Interviewer: What surface of the target does this binder cover?

Designer: The target is a bacterial DUF5615 domain-containing protein. The binder, a nanobody, lies across two helical stretches and the loop between them, where hydrophobic side chains sit among charged and polar ones.

Interviewer: The target sequence is: MQLLFDHNLSHCLMKTLADTYPSSNHLYLMKLDQVSDNIVWEIAKKQNYIIVTKDSDFNELLMIRGFPPKVIWIRSGNCSTKTIETLLRKNYEVIRSFAKDKSIGLLALC

The starting nanobody is: EVQLVESGGGLVQAGGSLRLSCVASGITIDNTAMAWYRQPPGNERDWVATIFEDFTDPADSVKGRFTVSRDNAKNTLYLQMNSLEPEDTATYYCWDNQNAIWGQGTLVTVSS

The predicted pose of the binder on its target:
């Protein structure tokens, strides 16, 4: 499974999570941080990414269009990158099961 | 080997039009996000427009004046620039998201 981190999340997560989520990427590194959410959605769909975000904007696209792509919504508010790293490590098995589930397109993490 | 080659730059009067081309080799452009960036003299590279499949997104500064498009049969990305202004003077680069590569750039100079 491949995670795509929204620009509101630190791209340092790529380095610190490389052992757990080695195929993941970040919108800033892909030069997609300035494009519309619509283009990001279609790229994530085509390239088989799961979008990881703190925003509700991708949740709205998910509701209208369905998955793929799936969305992981981090609901921790204004939290540190270390807290987000810990949350993603702690929930690895949940995220792995979510990625394989054919009936669920949104995972909220707190 | 993946290469991107821009062409069509030159000197143009303010209010004029110009069409840039970016020919790709070593990839097919129909399955990748492609973009135009520009670097004004002495400044950083700025995003101009992105295309993926039939979806396009122009930067606010060029919206309504610049149009990105592609011809998959010719493996070519285009930038149509209308109503050119002196602040549009820059070296224009194409970008391929899939391979994370730049072209060599083509210079556009807009004179008043």
């Amino acid at each position: 499974m491949q995670l795509l981190f929204d620009h509101n999340l630190s791209h340092c997560l790529m380095k610190t999570l490389a052992d757990t989520y080695p195929s993941s990427n970040h919108l800033y590194l892909m030069k997609l941080d300035q494009v519309s959410d619509n283009i990001v959605w279609e790229i994530a769909k085509k390239q088989n990414y799961i979008i990881v975000t703190k925003d509700s904007d991708f949740n709205e696209l998910l509701m209208i269009r369905g998955f793929p792509p799936k969305v992981i919504w981090i609901r921790s508010g204004n939290c540190s990158t270390k807290t987000i790293e810990t949350l993603l490590r702690k929930n690895y098995e949940v995220i792995r099961s979510f990625a394989k589930d054919k009936s669920i397109g949104l995972l909220a993490l707190c | 080997e993946v290469q991107l080659v821009e062409s069509g730059g030159g000197l143009v009067q303010a209010g004029g039009s110009l069409r840039l081309s970016c020919v790709a080799s070593g990839i097919t452009i129909d399955n990748t996000a492609m973009a135009w960036y520009r670097q004004p003299p002495g400044n950083e590279r700025d995003w101009v427009a992105t295309i993926f499949e039939d979806f396009t997104d122009p930067a606010d500064s060029v919206k309504g004046r610049f149009t990105v498009s592609r011809d998959n049969a010719k493996n070519t990305l285009y930038l149509q620039m209308n109503s050119l202004e002196p602040e549009d003077t820059a070296t224009y680069y194409c970008w391929d998201n899939q391979n994370a590569i730049w072209g060599q750039g083509t210079l556009v100079t807009v004179s008043s």

How does it make contact?

Designer: All structures and outcomes here come from computation, not experiment. Numbering is sequential along each chain, with no antibody scheme. The binder's CDR2 loop covers the target from Val35 to Lys46, while CDR3 meets target Met30 and Lys31, and framework residues add contacts alongside. Each step is compared with the baseline, the best design so far.

Interviewer: In CDR2, Asp57 hydrogen-bonds to the backbone of target Ser36 and touches Ser36 and Ile39. How does the D57M substitution alter the interaction?

Designer: The predicted interaction is greatly diminished, so Asp57 stays. No reliable binding arrangement emerges, possibly because methionine cannot replace that hydrogen bond.

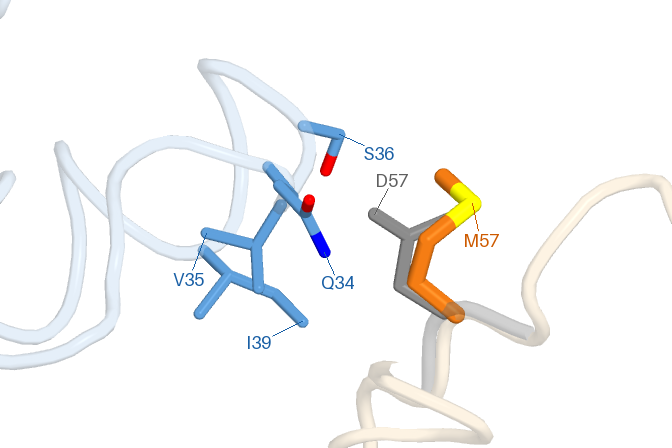
D57M overlaid on the earlier pose near target Ser36 and Ile39, with the old side chain gray, the new one orange and target residues blue. The close-ups each come from a single predicted structure, whose polar contacts are dashed; only those that persist from model to model count as bonds in the text.

Interviewer: In CDR3, Asn97 hydrogen-bonds to the backbone of target Met30. Is N97A a downgrade?

Designer: No, it is a predicted upgrade and becomes the baseline. Ala97 rests against Met30, and binder Trp95 now touches Met30 and bonds to its backbone. The backbone of binder Asn31 gains a hydrogen bond to target Gln47, though Asp57 loses its packing against target Ser36. The smaller side chain may let its neighbours settle closer.

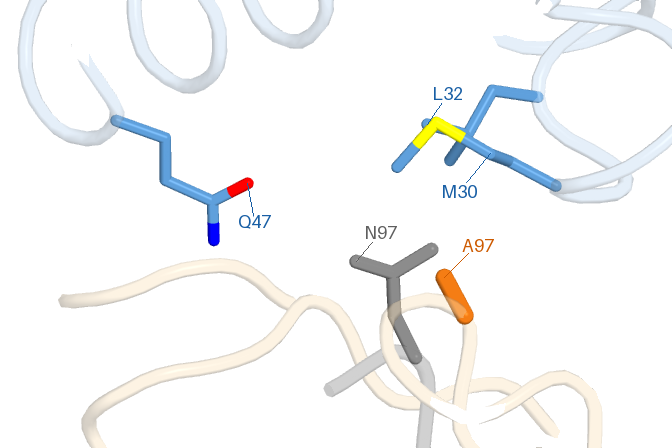
N97A beside target Met30, Leu32 and Gln47.

Interviewer: Phe52 in CDR2 lies against target Glu42, Ile43 and Lys46. Is F52V a gain-of-binding variant?

Designer: No, it is predicted to lose binding, so Phe52 remains. Valine touches target Ile39 and Ile43 but misses Glu42 and Lys46, and binder Phe55 loses contact with Ile39. Valine is probably too short to span this helix face.

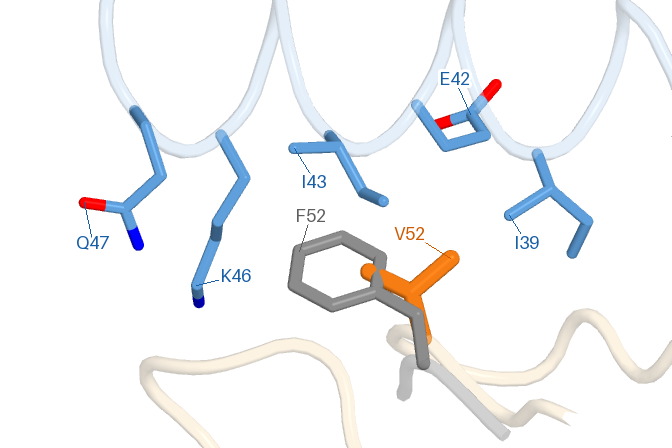
F52V with target Ile39, Glu42, Ile43 and Lys46.

Interviewer: Binder Asp57 still bonds to the target's Ser36 backbone and touches Ile39. Would binding suffer with D57F?

Designer: Yes, severely in the prediction, and the baseline stands. The variant has no dependable placement on the target. A bulky ring without a polar tip seems a poor partner for a backbone group.

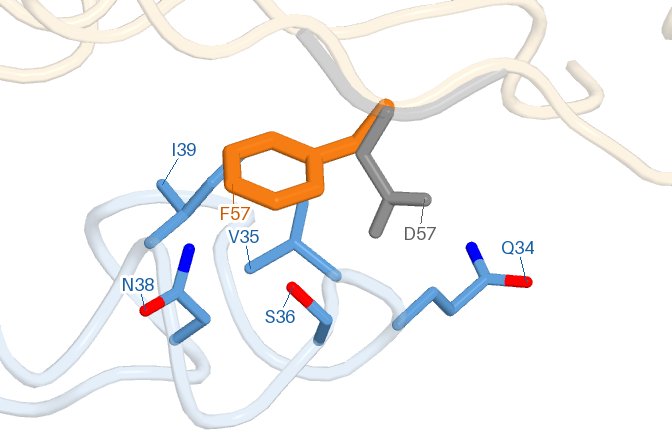
D57F overlaid on the earlier pose near target Val35, Ser36 and Ile39.

Interviewer: Returning to binder Phe52, against target Glu42, Ile43 and Lys46, is complex formation favoured or disfavoured by F52R?

Designer: Strongly disfavoured, as modelled, so phenylalanine stays. No convincing complex appears. Arginine could in principle pair with Glu42, but placing a positive charge by Ile43 and Lys46 probably costs more than it returns.

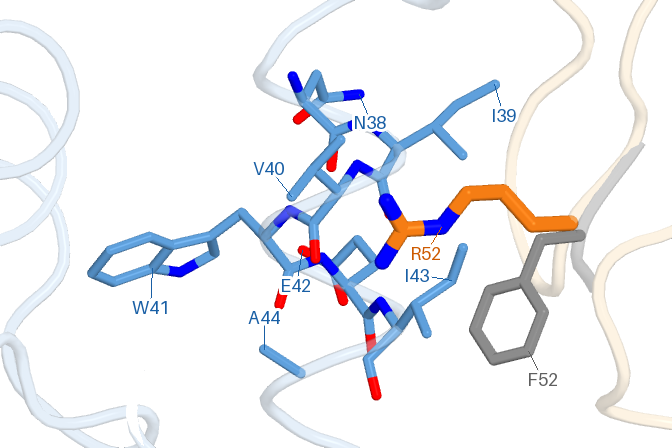
F52R overlaid on the earlier pose near target Ile39, Glu42 and Ile43.

Interviewer: Gln98 in CDR3 hydrogen-bonds to target Gln47. Q98F: keep or toss?

Designer: Keep; predicted binding improves, and the baseline is now N97A+Q98F. The ring contacts target Met30, Ile43 and Gln47, and binder Ala97 reaches target Leu32. Binder Asn31 loses its bond to Gln47, while binder Glu53 packs less against target Lys46 and sits near the like-charged Glu42. Covering the hydrophobic surface between the helices apparently outweighs those costs.

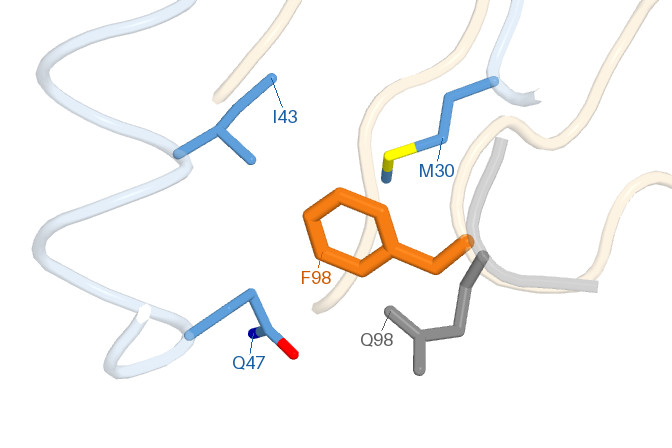
Q98F with target Met30, Ile43 and Gln47.

Interviewer: Trp95 in CDR3 bonds to the backbone of target Met30 and lies against Met30 and Lys31. What does W95F do to the interaction?

Designer: It diminishes the computed interaction, so Trp95 stays. Phenylalanine keeps only the Lys31 contact. Its ring is smaller and lacks tryptophan's NH donor, which likely explains losing Met30.

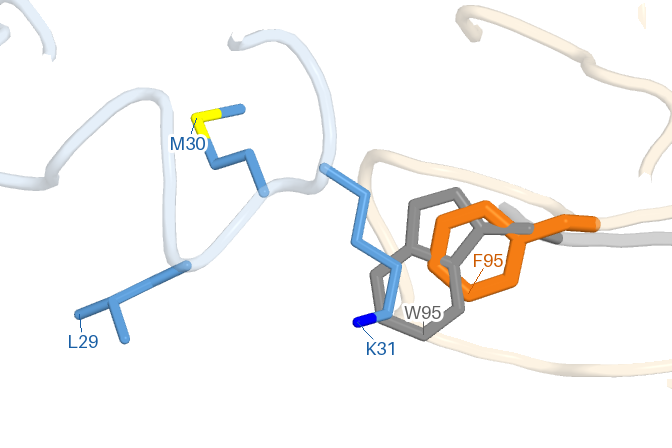
W95F beside target Leu29, Met30 and Lys31.

Interviewer: Binder Phe98 touches target Met30, Ile43 and Gln47. Should F98V count as a downgrade?

Designer: Yes, a predicted downgrade, and it is dropped. Valine only grazes Met30. Binder Asn31 regains its bond to Gln47 and binder Ala33 meets Ile43, but these seem not to make up for the surface the ring covers.

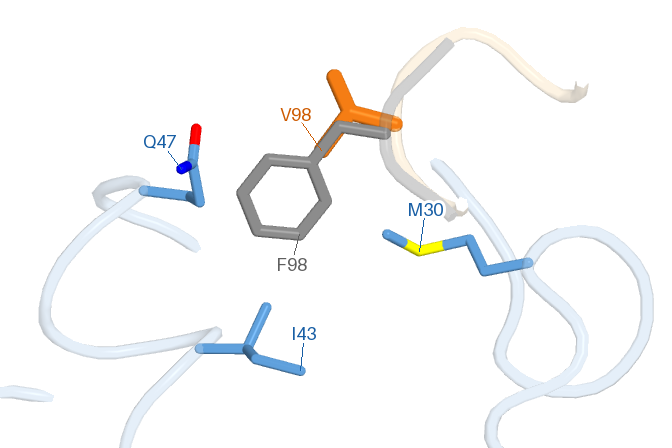
F98V with target Met30, Ile43 and Gln47.

Interviewer: Thr50 in CDR2 sits against target Val35. Does T50M gain binding?

Designer: No, it is expected to lose a great deal, so Thr50 remains. Methionine keeps Val35 and adds target Ile39, so the contacts do not explain the loss. Crowding by the longer side chain is one possibility.

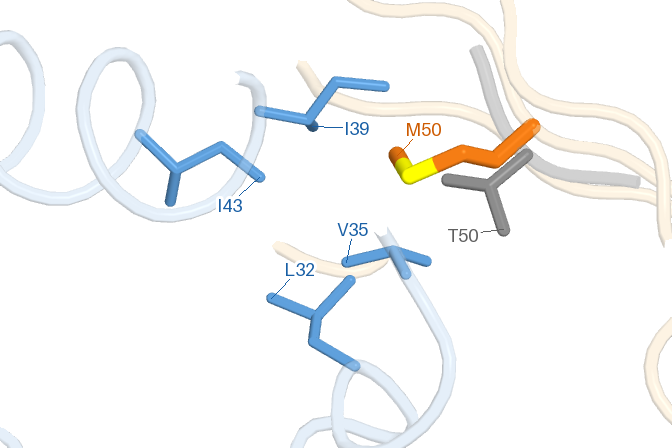
T50M among target Leu32, Val35, Ile39 and Ile43.

Interviewer: Phe55 in CDR2 contacts target Asn38, Ile39 and Glu42. If F55W were made, would binding suffer?

Designer: No, predicted binding holds about steady, and the baseline keeps Phe55. Tryptophan touches Ile39 and Glu42 but not Asn38, suggesting that either ring covers the part that matters.

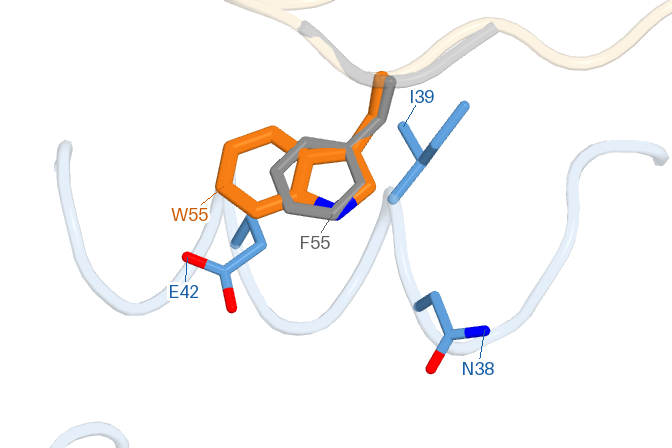
F55W beside target Asn38, Ile39 and Glu42.

Interviewer: Take binder Phe98 again, on target Met30, Ile43 and Gln47. Does F98Y favour or disfavour the complex?

Designer: It disfavours the modelled complex, so Phe98 stays. Tyrosine touches the same residues, leaving the contacts no help as an explanation. Perhaps its hydroxyl is partly shielded from water without finding a partner.

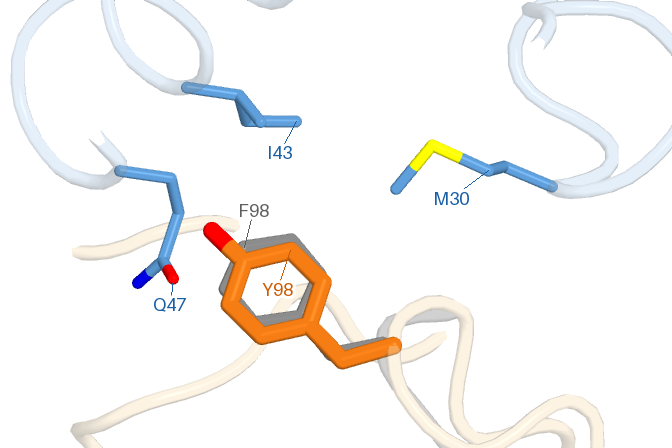
F98Y with target Met30, Ile43 and Gln47.

Interviewer: Glu53 in CDR2 forms a salt bridge with target Lys46 but lies near target Glu42. Keep or toss E53S?

Designer: Either; predicted binding is about the same, and Glu53 carries forward. Serine hydrogen-bonds to Lys46. That bond, with relief from the nearby negative charge, may offset the lost salt bridge.

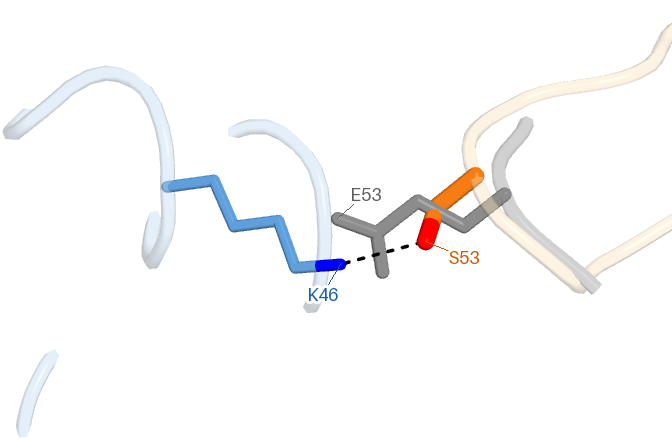
E53S beside target Lys46.

Interviewer: Binder Trp95 holds the target's Met30 backbone and leans on Met30 and Lys31. How does W95M change the interaction?

Designer: The predicted interaction is much diminished, and tryptophan stays. Methionine touches only Lys31, and framework residues Tyr37 and Trp102 lose their packing against that lysine. The broad, rigid ring may therefore help organise its neighbours as well as supplying a hydrogen bond.

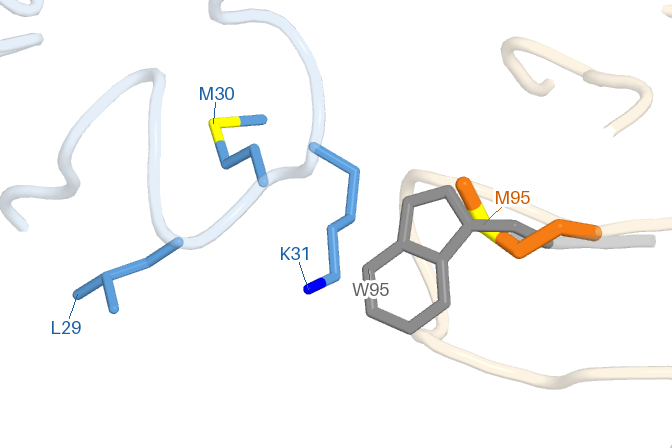
W95M with target Leu29, Met30 and Lys31.

Interviewer: Ala100 in CDR3 has no consistent contact with the target. Is A100K a downgrade from the baseline?

Designer: No, it is a computed upgrade and joins the baseline. Lysine hydrogen-bonds to target Asn25 and lies along Leu29 and Met30. It likely extends the interface by laying its hydrocarbon stem over nonpolar surface while its amino group reaches a polar partner.

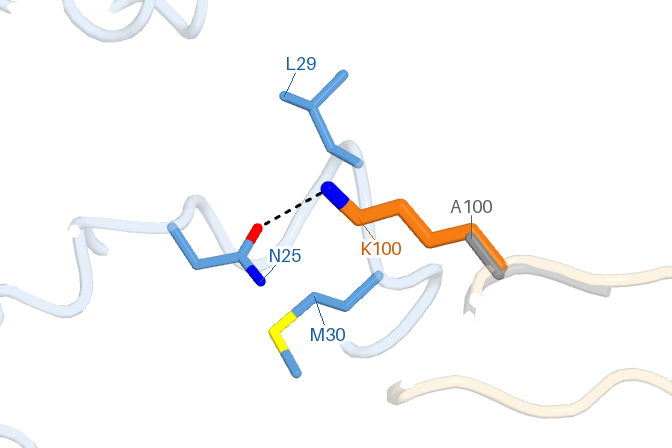
A100K with target Asn25, Leu29 and Met30.

Interviewer: Binder Glu53 retains its salt bridge to target Lys46. Should E53I be considered a gain of binding?

Designer: No, it is roughly neutral in the prediction, so Glu53 remains. Isoleucine rests against Lys46. Taken with serine, this suggests that the salt bridge brings little net benefit.

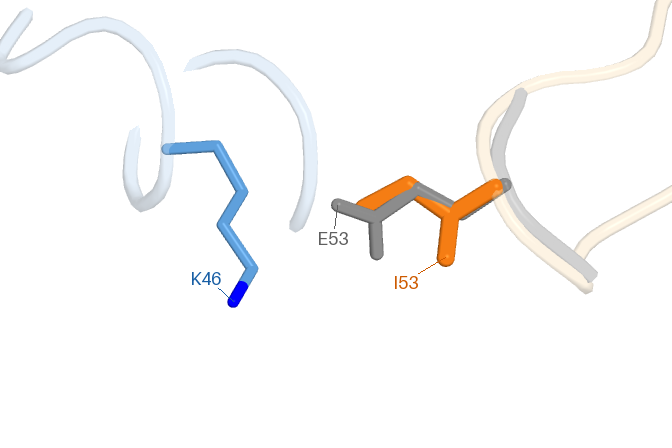
E53I beside target Lys46.

Interviewer: With binder Asp57 bonded to the target's Ser36 backbone and touching Ile39, would D57A hurt binding?

Designer: Yes, modelled binding suffers badly, and the substitution is dropped. Alanine makes no hydrogen bond and only brushes Ile39. Since a small residue also fares poorly, bulk alone is unlikely to explain the earlier losses here.

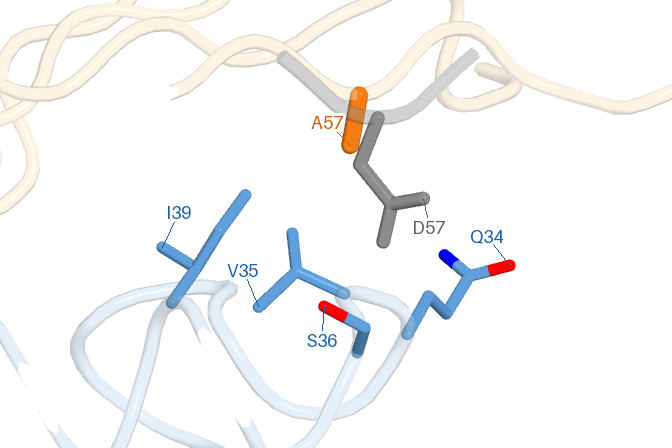
D57A near target Val35, Ser36 and Ile39.

Interviewer: From those same Asp57 contacts with target Ser36 and Ile39, is complex formation favoured by D57Y?

Designer: It is predicted to be strongly disfavoured, so aspartate stays. Tyrosine touches both residues but lacks the backbone bond. Packing evidently does not substitute for a short, well-placed acceptor.

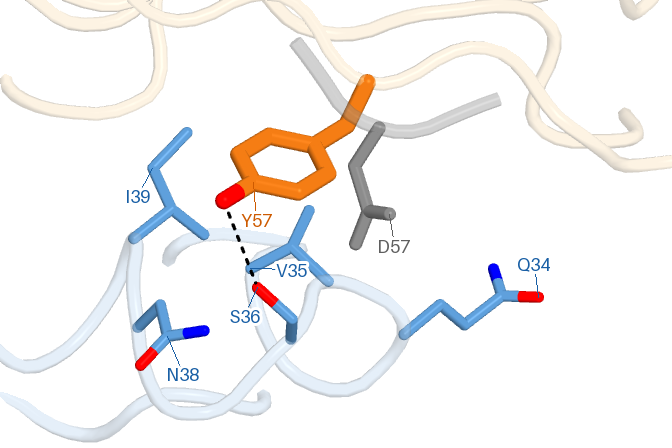
D57Y near target Ser36, Asn38 and Ile39.

Interviewer: Binder Trp95 still covers target Met30 and Lys31 and bonds to the Met30 backbone. W95Q: keep or toss?

Designer: Toss; predicted binding worsens sharply. Glutamine retains only Lys31, and binder Lys100 loses its bond to target Asn25. Glutamine can donate hydrogen bonds, so the donor's placement and the ring around it probably both matter.

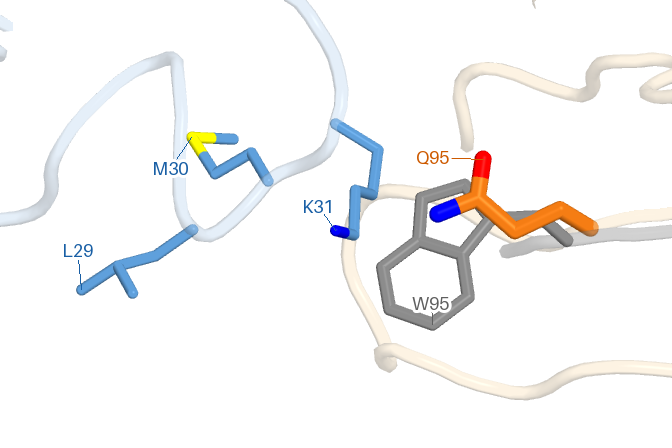
W95Q with target Leu29, Met30 and Lys31.

Interviewer: Which design comes out best overall?

Designer: N97A+Q98F+A100K, which is predicted to bind far better than the start, with a confidently modelled interface. Its sequence is: EVQLVESGGGLVQAGGSLRLSCVASGITIDNTAMAWYRQPPGNERDWVATIFEDFTDPADSVKGRFTVSRDNAKNTLYLQMNSLEPEDTATYYCWDAFNKIWGQGTLVTVSS

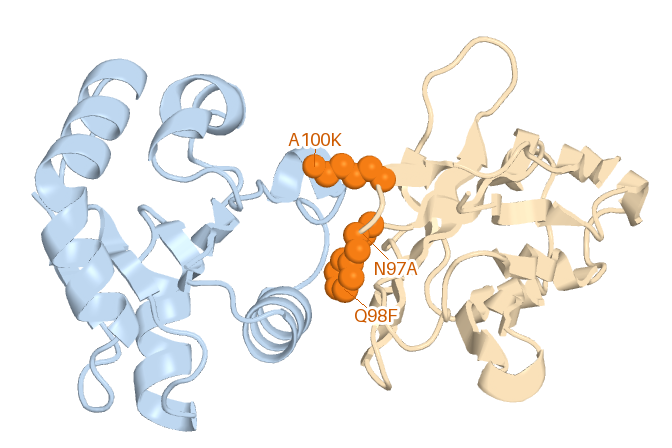
The whole final complex, with the target pale blue, the binder pale orange and the side chains of N97A+Q98F+A100K as orange spheres.

Interviewer: What does this target want from a binder?

Designer: The predictions favour hydrogen bonds to the target's backbone, from binder Asp57 to Ser36 and from binder Trp95 to Met30. Every replacement tried at either position lowers predicted binding. They also favour phenylalanine at binder positions 52 and 98 around target Ile43, a small residue at 97, and lysine at 100 reaching target Asn25. Framework Tyr37 and Trp102 meet target Lys31, and framework Trp47 covers target Gln34 and Val35, though no step tests them.

Binder position 53 tolerates acidic, polar or hydrophobic side chains, and 55 accepts either ring tried. The predictions argue against methionine at 50, arginine at 52, shrinking 52 or 98 to valine, and adding a hydroxyl to the ring at 98.